Biochemist: The target is a mycothiol-dependent maleylpyruvate isomerase metal-binding domain-containing protein from an Acidimicrobiales bacterium: MAEGTTDDRAATAIAAYGEMRAALIADLAATDDDVAAATIVPACPDWTVTGTVAHLAGVCIDIVEGNLDGVGTAPWADGHVARHAPLGLAALLERWAETAPVIDSLGAAIPAAPAMQLCFDGTTHAHDVRGALDLPGDRDGAGVLVGLDFLALGLDRLVRTRDLPPLALDSPTWHHRTGESTDGGARVEASTFELFRGFGGRRSLDQLRALTWTGDPEPYLGFFDGSPLTPPTEAIEE

The starting binder is this nanobody: EVQLVESGGGVVQPGGSLRLSCVASRINYKLYFVAWYRQTPGNQRDWLATIAEDGVTTYADSVKGRFTVSRDNAKNTVYLQMNSLRPEDTALYYCRDILNQYWGQGTLVTVSS

The two are predicted to dock like this:
Amino acid sequence: MAEGTTDDRAATAIAAYGEMRAALIADLAATDDDVAAATIVPACPDWTVTGTVAHLAGVCIDIVEGNLDGVGTAPWADGHVARHAPLGLAALLERWAETAPVIDSLGAAIPAAPAMQLCFDGTTHAHDVRGALDLPGDRDGAGVLVGLDFLALGLDRLVRTRDLPPLALDSPTWHHRTGESTDGGARVEASTFELFRGFGGRRSLDQLRALTWTGDPEPYLGFFDGSPLTPPTEAIEE
Amino acid sequence: EVQLVESGGGVVQPGGSLRLSCVASRINYKLYFVAWYRQTPGNQRDWLATIAEDGVTTYADSVKGRFTVSRDNAKNTVYLQMNSLRPEDTALYYCRDILNQYWGQGTLVTVSS
Repeated sequence: MAEGTTDDRAATAIAAYGEMRAALIADLAATDDDVAAATIVPACPDWTVTGTVAHLAGVCIDIVEGNLDGVGTAPWADGHVARHAPLGLAALLERWAETAPVIDSLGAAIPAAPAMQLCFDGTTHAHDVRGALDLPGDRDGAGVLVGLDFLALGLDRLVRTRDLPPLALDSPTWHHRTGESTDGGARVEASTFELFRGFGGRRSLDQLRALTWTGDPEPYLGFFDGSPLTPPTEAIEE
Repeated sequence: EVQLVESGGGVVQPGGSLRLSCVASRINYKLYFVAWYRQTPGNQRDWLATIAEDGVTTYADSVKGRFTVSRDNAKNTVYLQMNSLRPEDTALYYCRDILNQYWGQGTLVTVSS
């Protein structure tokens, strides 16, 4: 376990989640409930915009109400949609906002990795919704940077467990390297948002290959093997 | 193993008040996120309120304005103040440590003429 100021990452992640929530709620305020209920989310095609927001709100409602059995699983997430989507978008946004005081207190109480995972999940789905509604925004927000830090933990694990050469990831505002050596590995360069969406399973493998690579991308695309982060088969444009 | 212990239940007339307490069974166990629930026979437990370590709270709509959750961190105790009690508030009341999923045994509140 890291010591000292390095454990501030939980508080940072929870604050970033709160900023993402506030921004999305504000940007969805004028969205018609019927439009949200009818709009399929390309990145999660089994869900509408309303269903996706039902999941965002449902995560927080479950935390606040102590309903944590099966947390992180697909049945748990599908349960949010089944239980909450019938409320409609406007009511869901109110319910989500009502959880904020308690959720905002998590940063002092939980480890960094779960806090970062919450922020990654929320920020990913916020951008799924923004893409579906053509409401771009918040692409430079703290939630994207925390989400990349979370993905970096998984990339570090991939390189270590498969004994791969190091991978360097670079954008204008975010940088990561999975190992100590500069020799023999690969580098990918893209905008901060594209790195986030790409390694977050929101770009096809062909879109990932088309980023700016030095070295062979293919070993690192194993990041998605056995992962809940499932790249779409067709390109997603946002 | 930790259990939570509720106390302060009893019989009260409509319009009356009660204060429930929630403590941990082990002296060194710190309460962090605590929620209150109630249950009537044959029904699921209803969530009422949650309080974080720093004192921030959230409430179910059914009890807003009548119930207040609070805590005294020096005593490691969480309270539920129930005012303007109604017959429909009659239930078994539980507290729960949300992050570690520990329950109490419950304390009965009866609101009756």

How does it sit?

Structural biologist: It covers two helical stretches of the target and their adjoining loops. Numbering each chain sequentially, without an antibody scheme, binder residues Y37, T50 and R96 hydrogen-bond to the backbone of target E65, V64 and G66, respectively, with binder W47 and I98 packed alongside. Binder F33, V56, T58 and L99 lie along the target from P101 to I110, and binder D54 hydrogen-bonds to target S105. These structures and all effects on binding are a prediction model's presumably sensible guesses, not measurements.

Biochemist: What does R to H at binder position 96, in CDR3, do?

Structural biologist: Predicted affinity is lower. R96 hydrogen-bonds to the backbone of target G66, whereas the variant cannot be placed reliably. Histidine may be too short to reach.

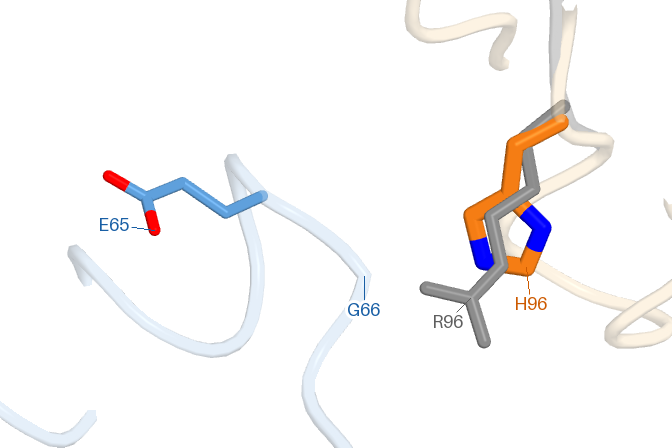
R to H at position 96, with the old side chain gray, the new one orange, and target E65 and G66 blue. Each close-up shows one of several predicted models, with close polar atoms joined by dashes; the description keeps to bonds found in a majority of the models.

Biochemist: And F to Y at position 33, in CDR1?

Structural biologist: The predicted effect is strongly negative. F33 rests against target V102, S105, L106 and A109, but tyrosine yields no dependable pose. Its hydroxyl may be hard to bury in this mostly nonpolar patch.

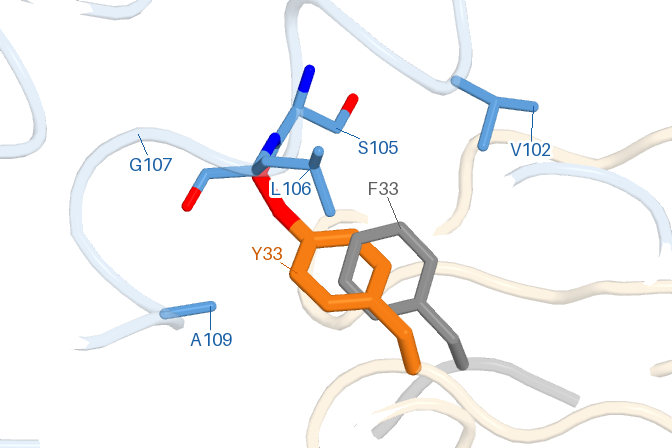
F to Y at position 33, beside target V102, S105, L106 and A109.

Biochemist: What about Q to W at position 101, in CDR3?

Structural biologist: Predicted affinity is much lower. The glutamine only grazes target G66, L68 and D69, and with tryptophan the placement becomes uncertain. Perhaps that loop leaves no room for a bulky ring.

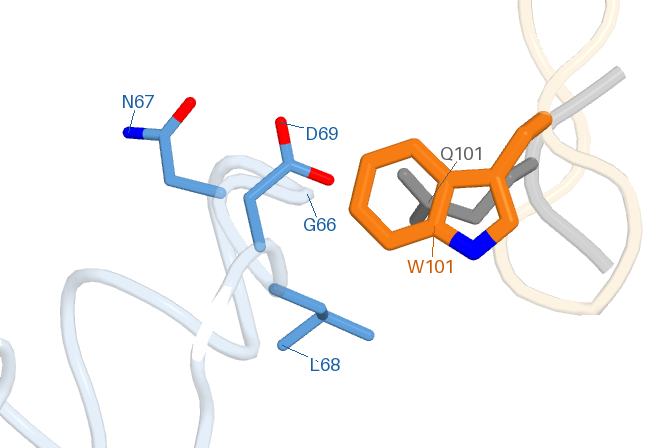
Q to W at position 101, overlaid on the earlier pose near target G66, L68 and D69.

Biochemist: How does A to M at position 52, in CDR2, fare?

Structural biologist: Predicted affinity is higher, making this the current lead. Alanine hardly reaches target S105, while methionine lies against both V102 and S105, probably filling spare space along the helix. Binder F33 also trades its contacts with target S105 and A109 for I63.

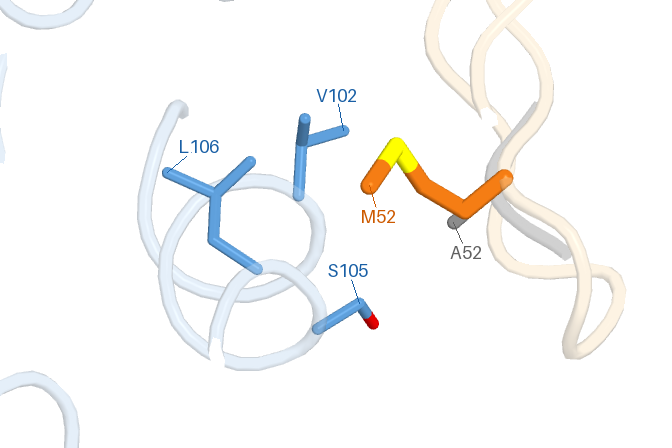
A to M at position 52, beside target V102, S105 and L106.

Biochemist: Then M to L at position 52?

Structural biologist: The predicted effect is negative, so methionine stays. Leucine still meets target V102 and S105, and binder I98 gains target L68, so the contacts don't explain the loss. An unbranched, flexible chain may simply fit better.

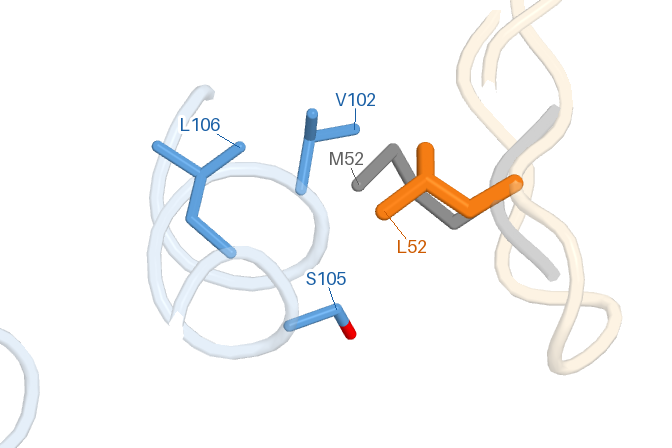
M to L at position 52, with target V102, S105 and L106.

Biochemist: What follows from L to R at position 99, in CDR3?

Structural biologist: Much lower predicted affinity. In the current lead, L99 touches target A109 and I110; with arginine, no convincing arrangement emerges. A charge probably suits those nonpolar neighbours poorly.

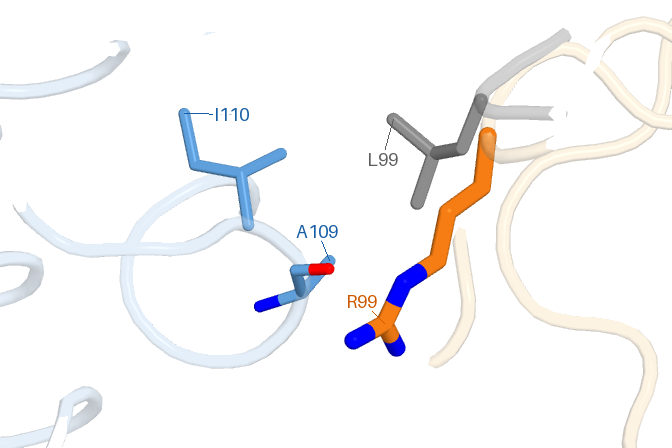
L to R at position 99, overlaid on the earlier pose near target A109 and I110.

Biochemist: And Y to I at position 32, in CDR1?

Structural biologist: The predicted effect is strongly positive, and the swap joins M52 in the current lead. Tyrosine has no consistent partner, whereas isoleucine settles against target A109. A compact hydrophobic side chain plausibly suits that alanine's methyl group.

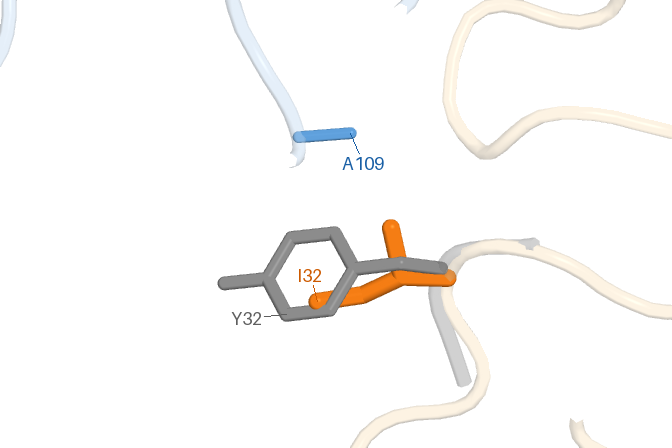
Y to I at position 32, beside target A109.

Biochemist: What about V to I at position 56, in CDR2, with R to I at position 96?

Structural biologist: Together they give much lower predicted affinity. I56 keeps valine's contacts with target P101 and V102, but I96 loses the hydrogen bond to target G66. That loss is a plausible cause, though neither swap is isolated. New hydrogen bonds from binder Y37 to target N67 and from binder Q101 to the G66 backbone evidently don't compensate.

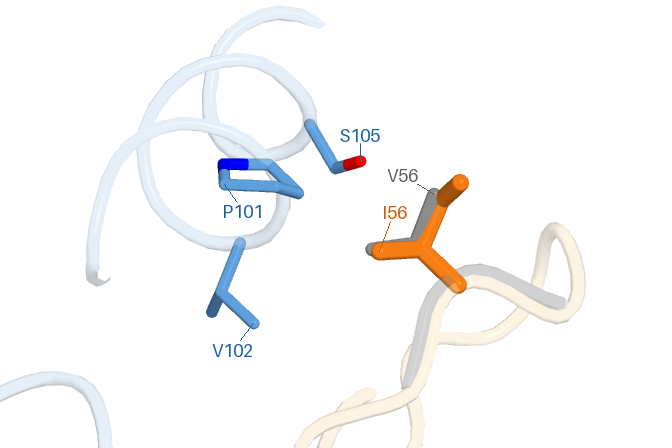
V to I at position 56, beside target P101, V102 and S105.

Biochemist: And I to V at position 32 with R to Y at position 96?

Structural biologist: This pair has a large negative predicted effect. Valine only brushes target A109, which isoleucine sits against. Y96 keeps the backbone hydrogen bond to target G66 and also leans on it, while binder Y37 gains a bond to target N67. These contacts hardly account for so large a drop.

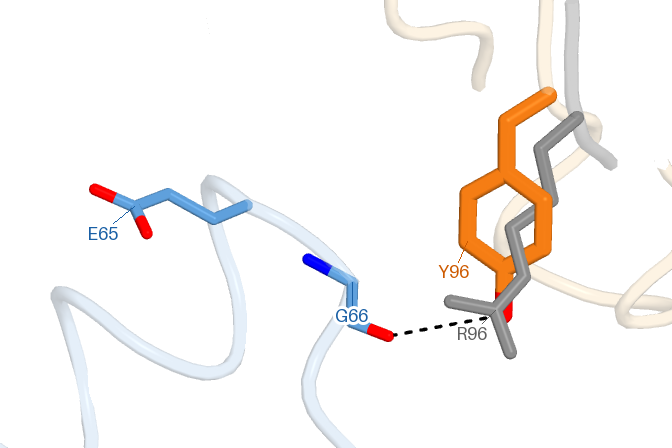
R to Y at position 96, beside target E65 and G66.

Biochemist: How about N to T at position 28 with T to A at position 58?

Structural biologist: Predicted affinity is higher, and both swaps enter the current lead. Position 28, in CDR1, has no lasting target contact either way. In CDR2, T58 presses against target V102, whereas alanine just skims V64 and V102. Binder F33 also loses V102. The contacts offer no clear explanation, and neither swap can take the credit alone.

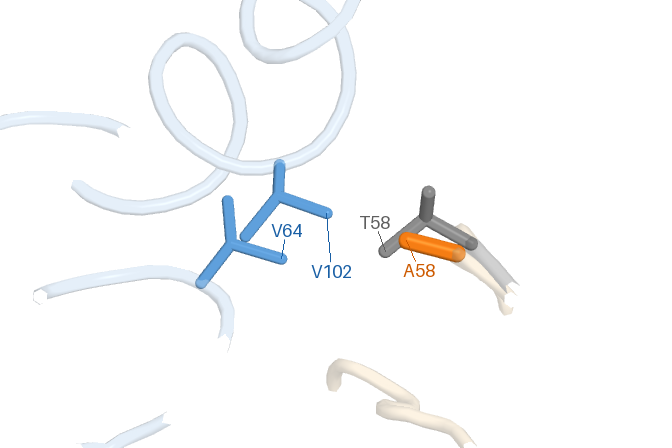
T to A at position 58, beside target V64 and V102.

Biochemist: What do T to D at position 50, in CDR2, and I to V at position 98, in CDR3, do together?

Structural biologist: They leave predicted affinity much lower. The binder adopts a different pose: T50's bond to the target V64 backbone and I98's contact with G66 give way to D50 forming salt bridges with target R157 and R160, and V98 touching target D156. Attractive contacts on another surface need not make a better design.

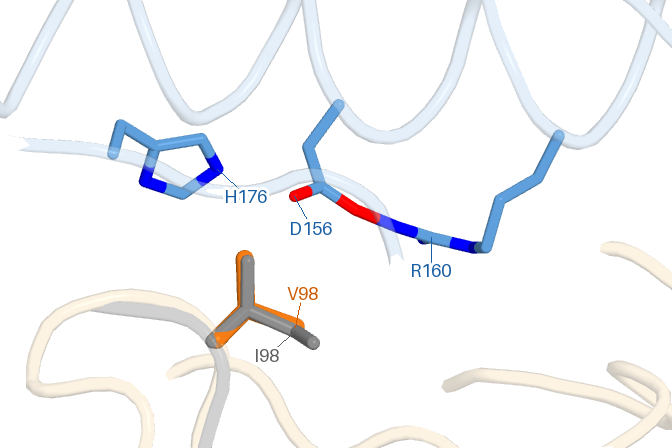
I to V at position 98, with the old binder overlaid on the new pose near target D156, R160 and H176.

Biochemist: And I to T at position 98 alone?

Structural biologist: The predicted effect is strongly negative. Both side chains lie against target G66, so no lost partner explains it. Threonine is smaller and more polar, and may cover that stretch of loop less well.

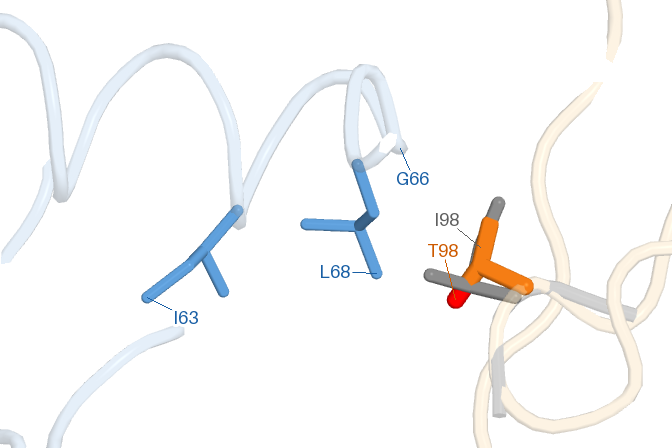
I to T at position 98, beside target I63, G66 and L68.

Biochemist: What happens with F to Q at position 33?

Structural biologist: Predicted affinity is far lower. In the current lead, the ring nestles against target I63 and L106; glutamine instead hydrogen-bonds to the I63 backbone. Binder I98 also shifts from target G66 to L68. A polar bond seems a poor substitute for that hydrophobic packing.

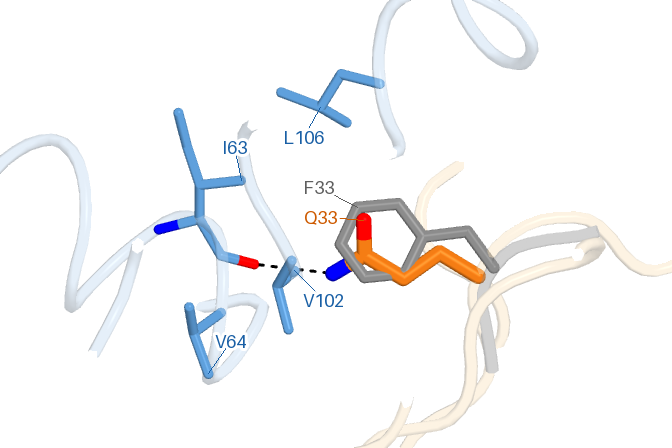
F to Q at position 33, beside target I63, V64, V102 and L106.

Biochemist: And M to L at position 52 with R to Q at position 96?

Structural biologist: The variant's predicted affinity is much lower. Yet L52 retains target V102 and S105, Q96 keeps the bond to the G66 backbone, and binder F33 regains V102. Leucine alone costs less in an earlier lead, which suggests that losing arginine adds to the penalty even when the bond survives.

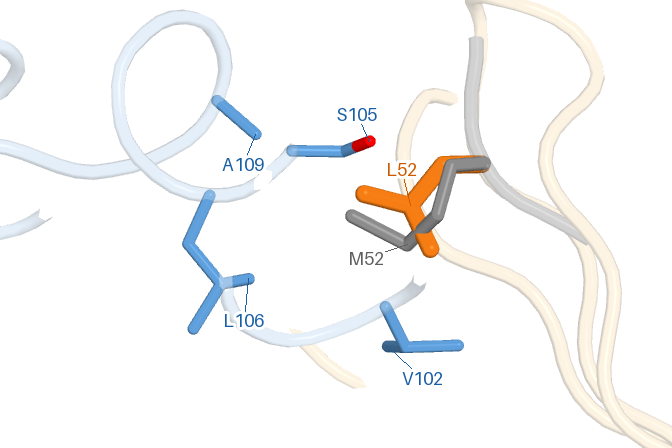
M to L at position 52, beside target V102, S105, L106 and A109.

Biochemist: What about I to V at position 32 by itself?

Structural biologist: Predicted affinity is essentially unchanged, and the current lead keeps isoleucine. Here both residues sit against target A109. That points to Y96 as the likelier problem in the earlier pairing with V32, although the background differs.

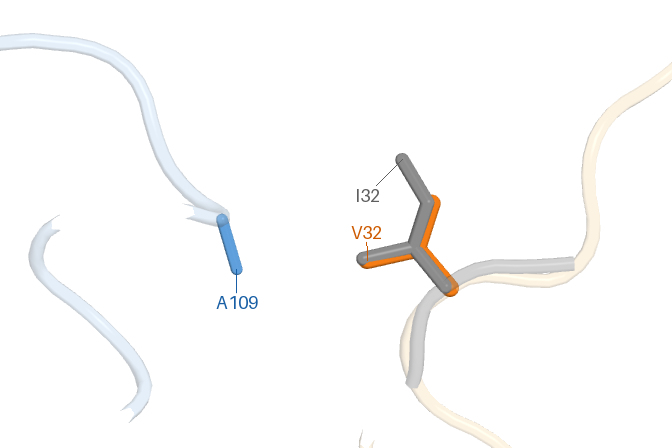
I to V at position 32, beside target A109.

Biochemist: How does F to Q at position 33 fare with T to S at position 57, in CDR2?

Structural biologist: The predicted effect is large and negative. Q33 again exchanges packing against target I63 and L106 for a backbone bond to I63, and S57 loses threonine's faint touch on target V102. Binder L99 gains target I110, while binder I32 loses A109. Given its effect alone, Q33 could be enough to explain this.

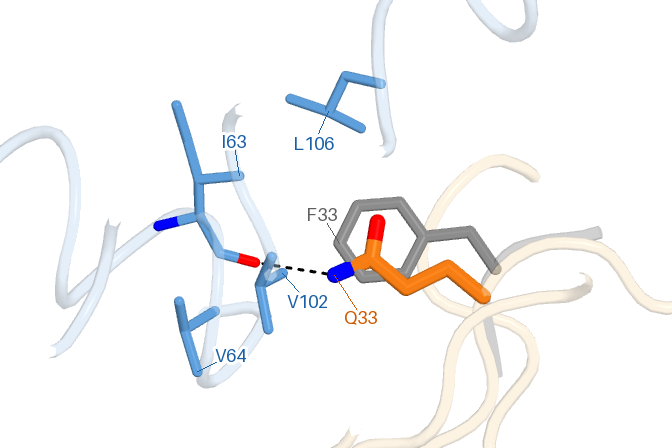
F to Q at position 33, with target I63, V64, V102 and L106.

Biochemist: And T to V at position 50 with I to Y at position 98?

Structural biologist: Predicted affinity is far lower, so the current lead stands. The variant has no trustworthy pose. Valine lacks the hydroxyl with which T50 presumably bonds to the target V64 backbone, and tyrosine may crowd target G66 where I98 fits. Either could be responsible.

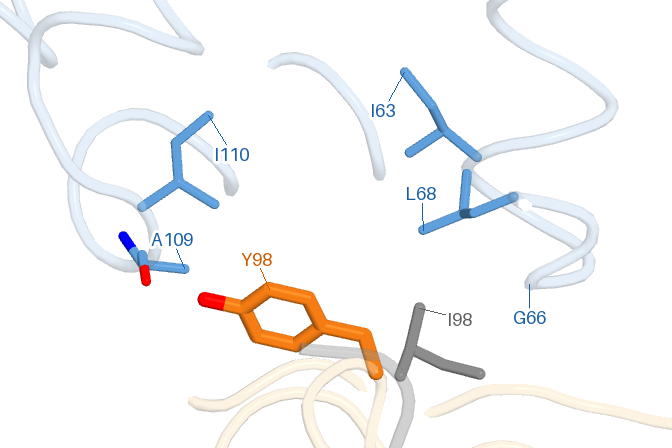
I to Y at position 98, overlaid on the earlier pose near target I63, G66, L68, A109 and I110.

Biochemist: Which design comes out best overall?

Structural biologist: The one carrying N to T at position 28, Y to I at position 32, A to M at position 52 and T to A at position 58. Its predicted affinity is much higher than the starting design's, and its interface is modelled with confidence: EVQLVESGGGVVQPGGSLRLSCVASRITYKLIFVAWYRQTPGNQRDWLATIMEDGVTAYADSVKGRFTVSRDNAKNTVYLQMNSLRPEDTALYYCRDILNQYWGQGTLVTVSS

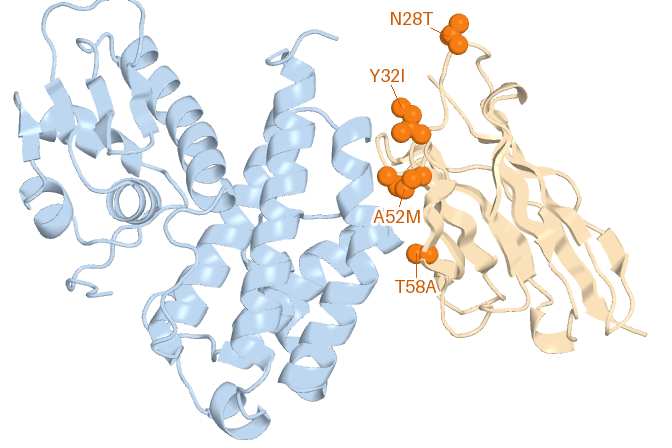
The final complex, with the target pale blue, the binder pale orange and the side chains that differ from the start as orange spheres.

Biochemist: So what does this target want from a binder?

Structural biologist: The predictions favor hydrogen bonds to the target backbone from V64 to G66, supplied by binder T50, Y37 and R96, with W47 and a hydrophobic I98 packed beside them. Along the target's P101 to A109 stretch, they favor mostly nonpolar binder residues: isoleucine or valine at 32 against A109, phenylalanine at 33 bridging L106 and I63, and methionine at 52 over V102 and S105. Binder V56 and the D54 hydrogen bond complete that face, while T28 and A58 are supported only as a pair.

They disfavor added polarity at binder positions 33 and 98, leucine at 52, arginine at 99 and tryptophan at 101. Every variant replacing R96 or T50 also has lower predicted affinity, though most carry a second swap. Side-chain fit appears to matter more here than simply adding polar contacts.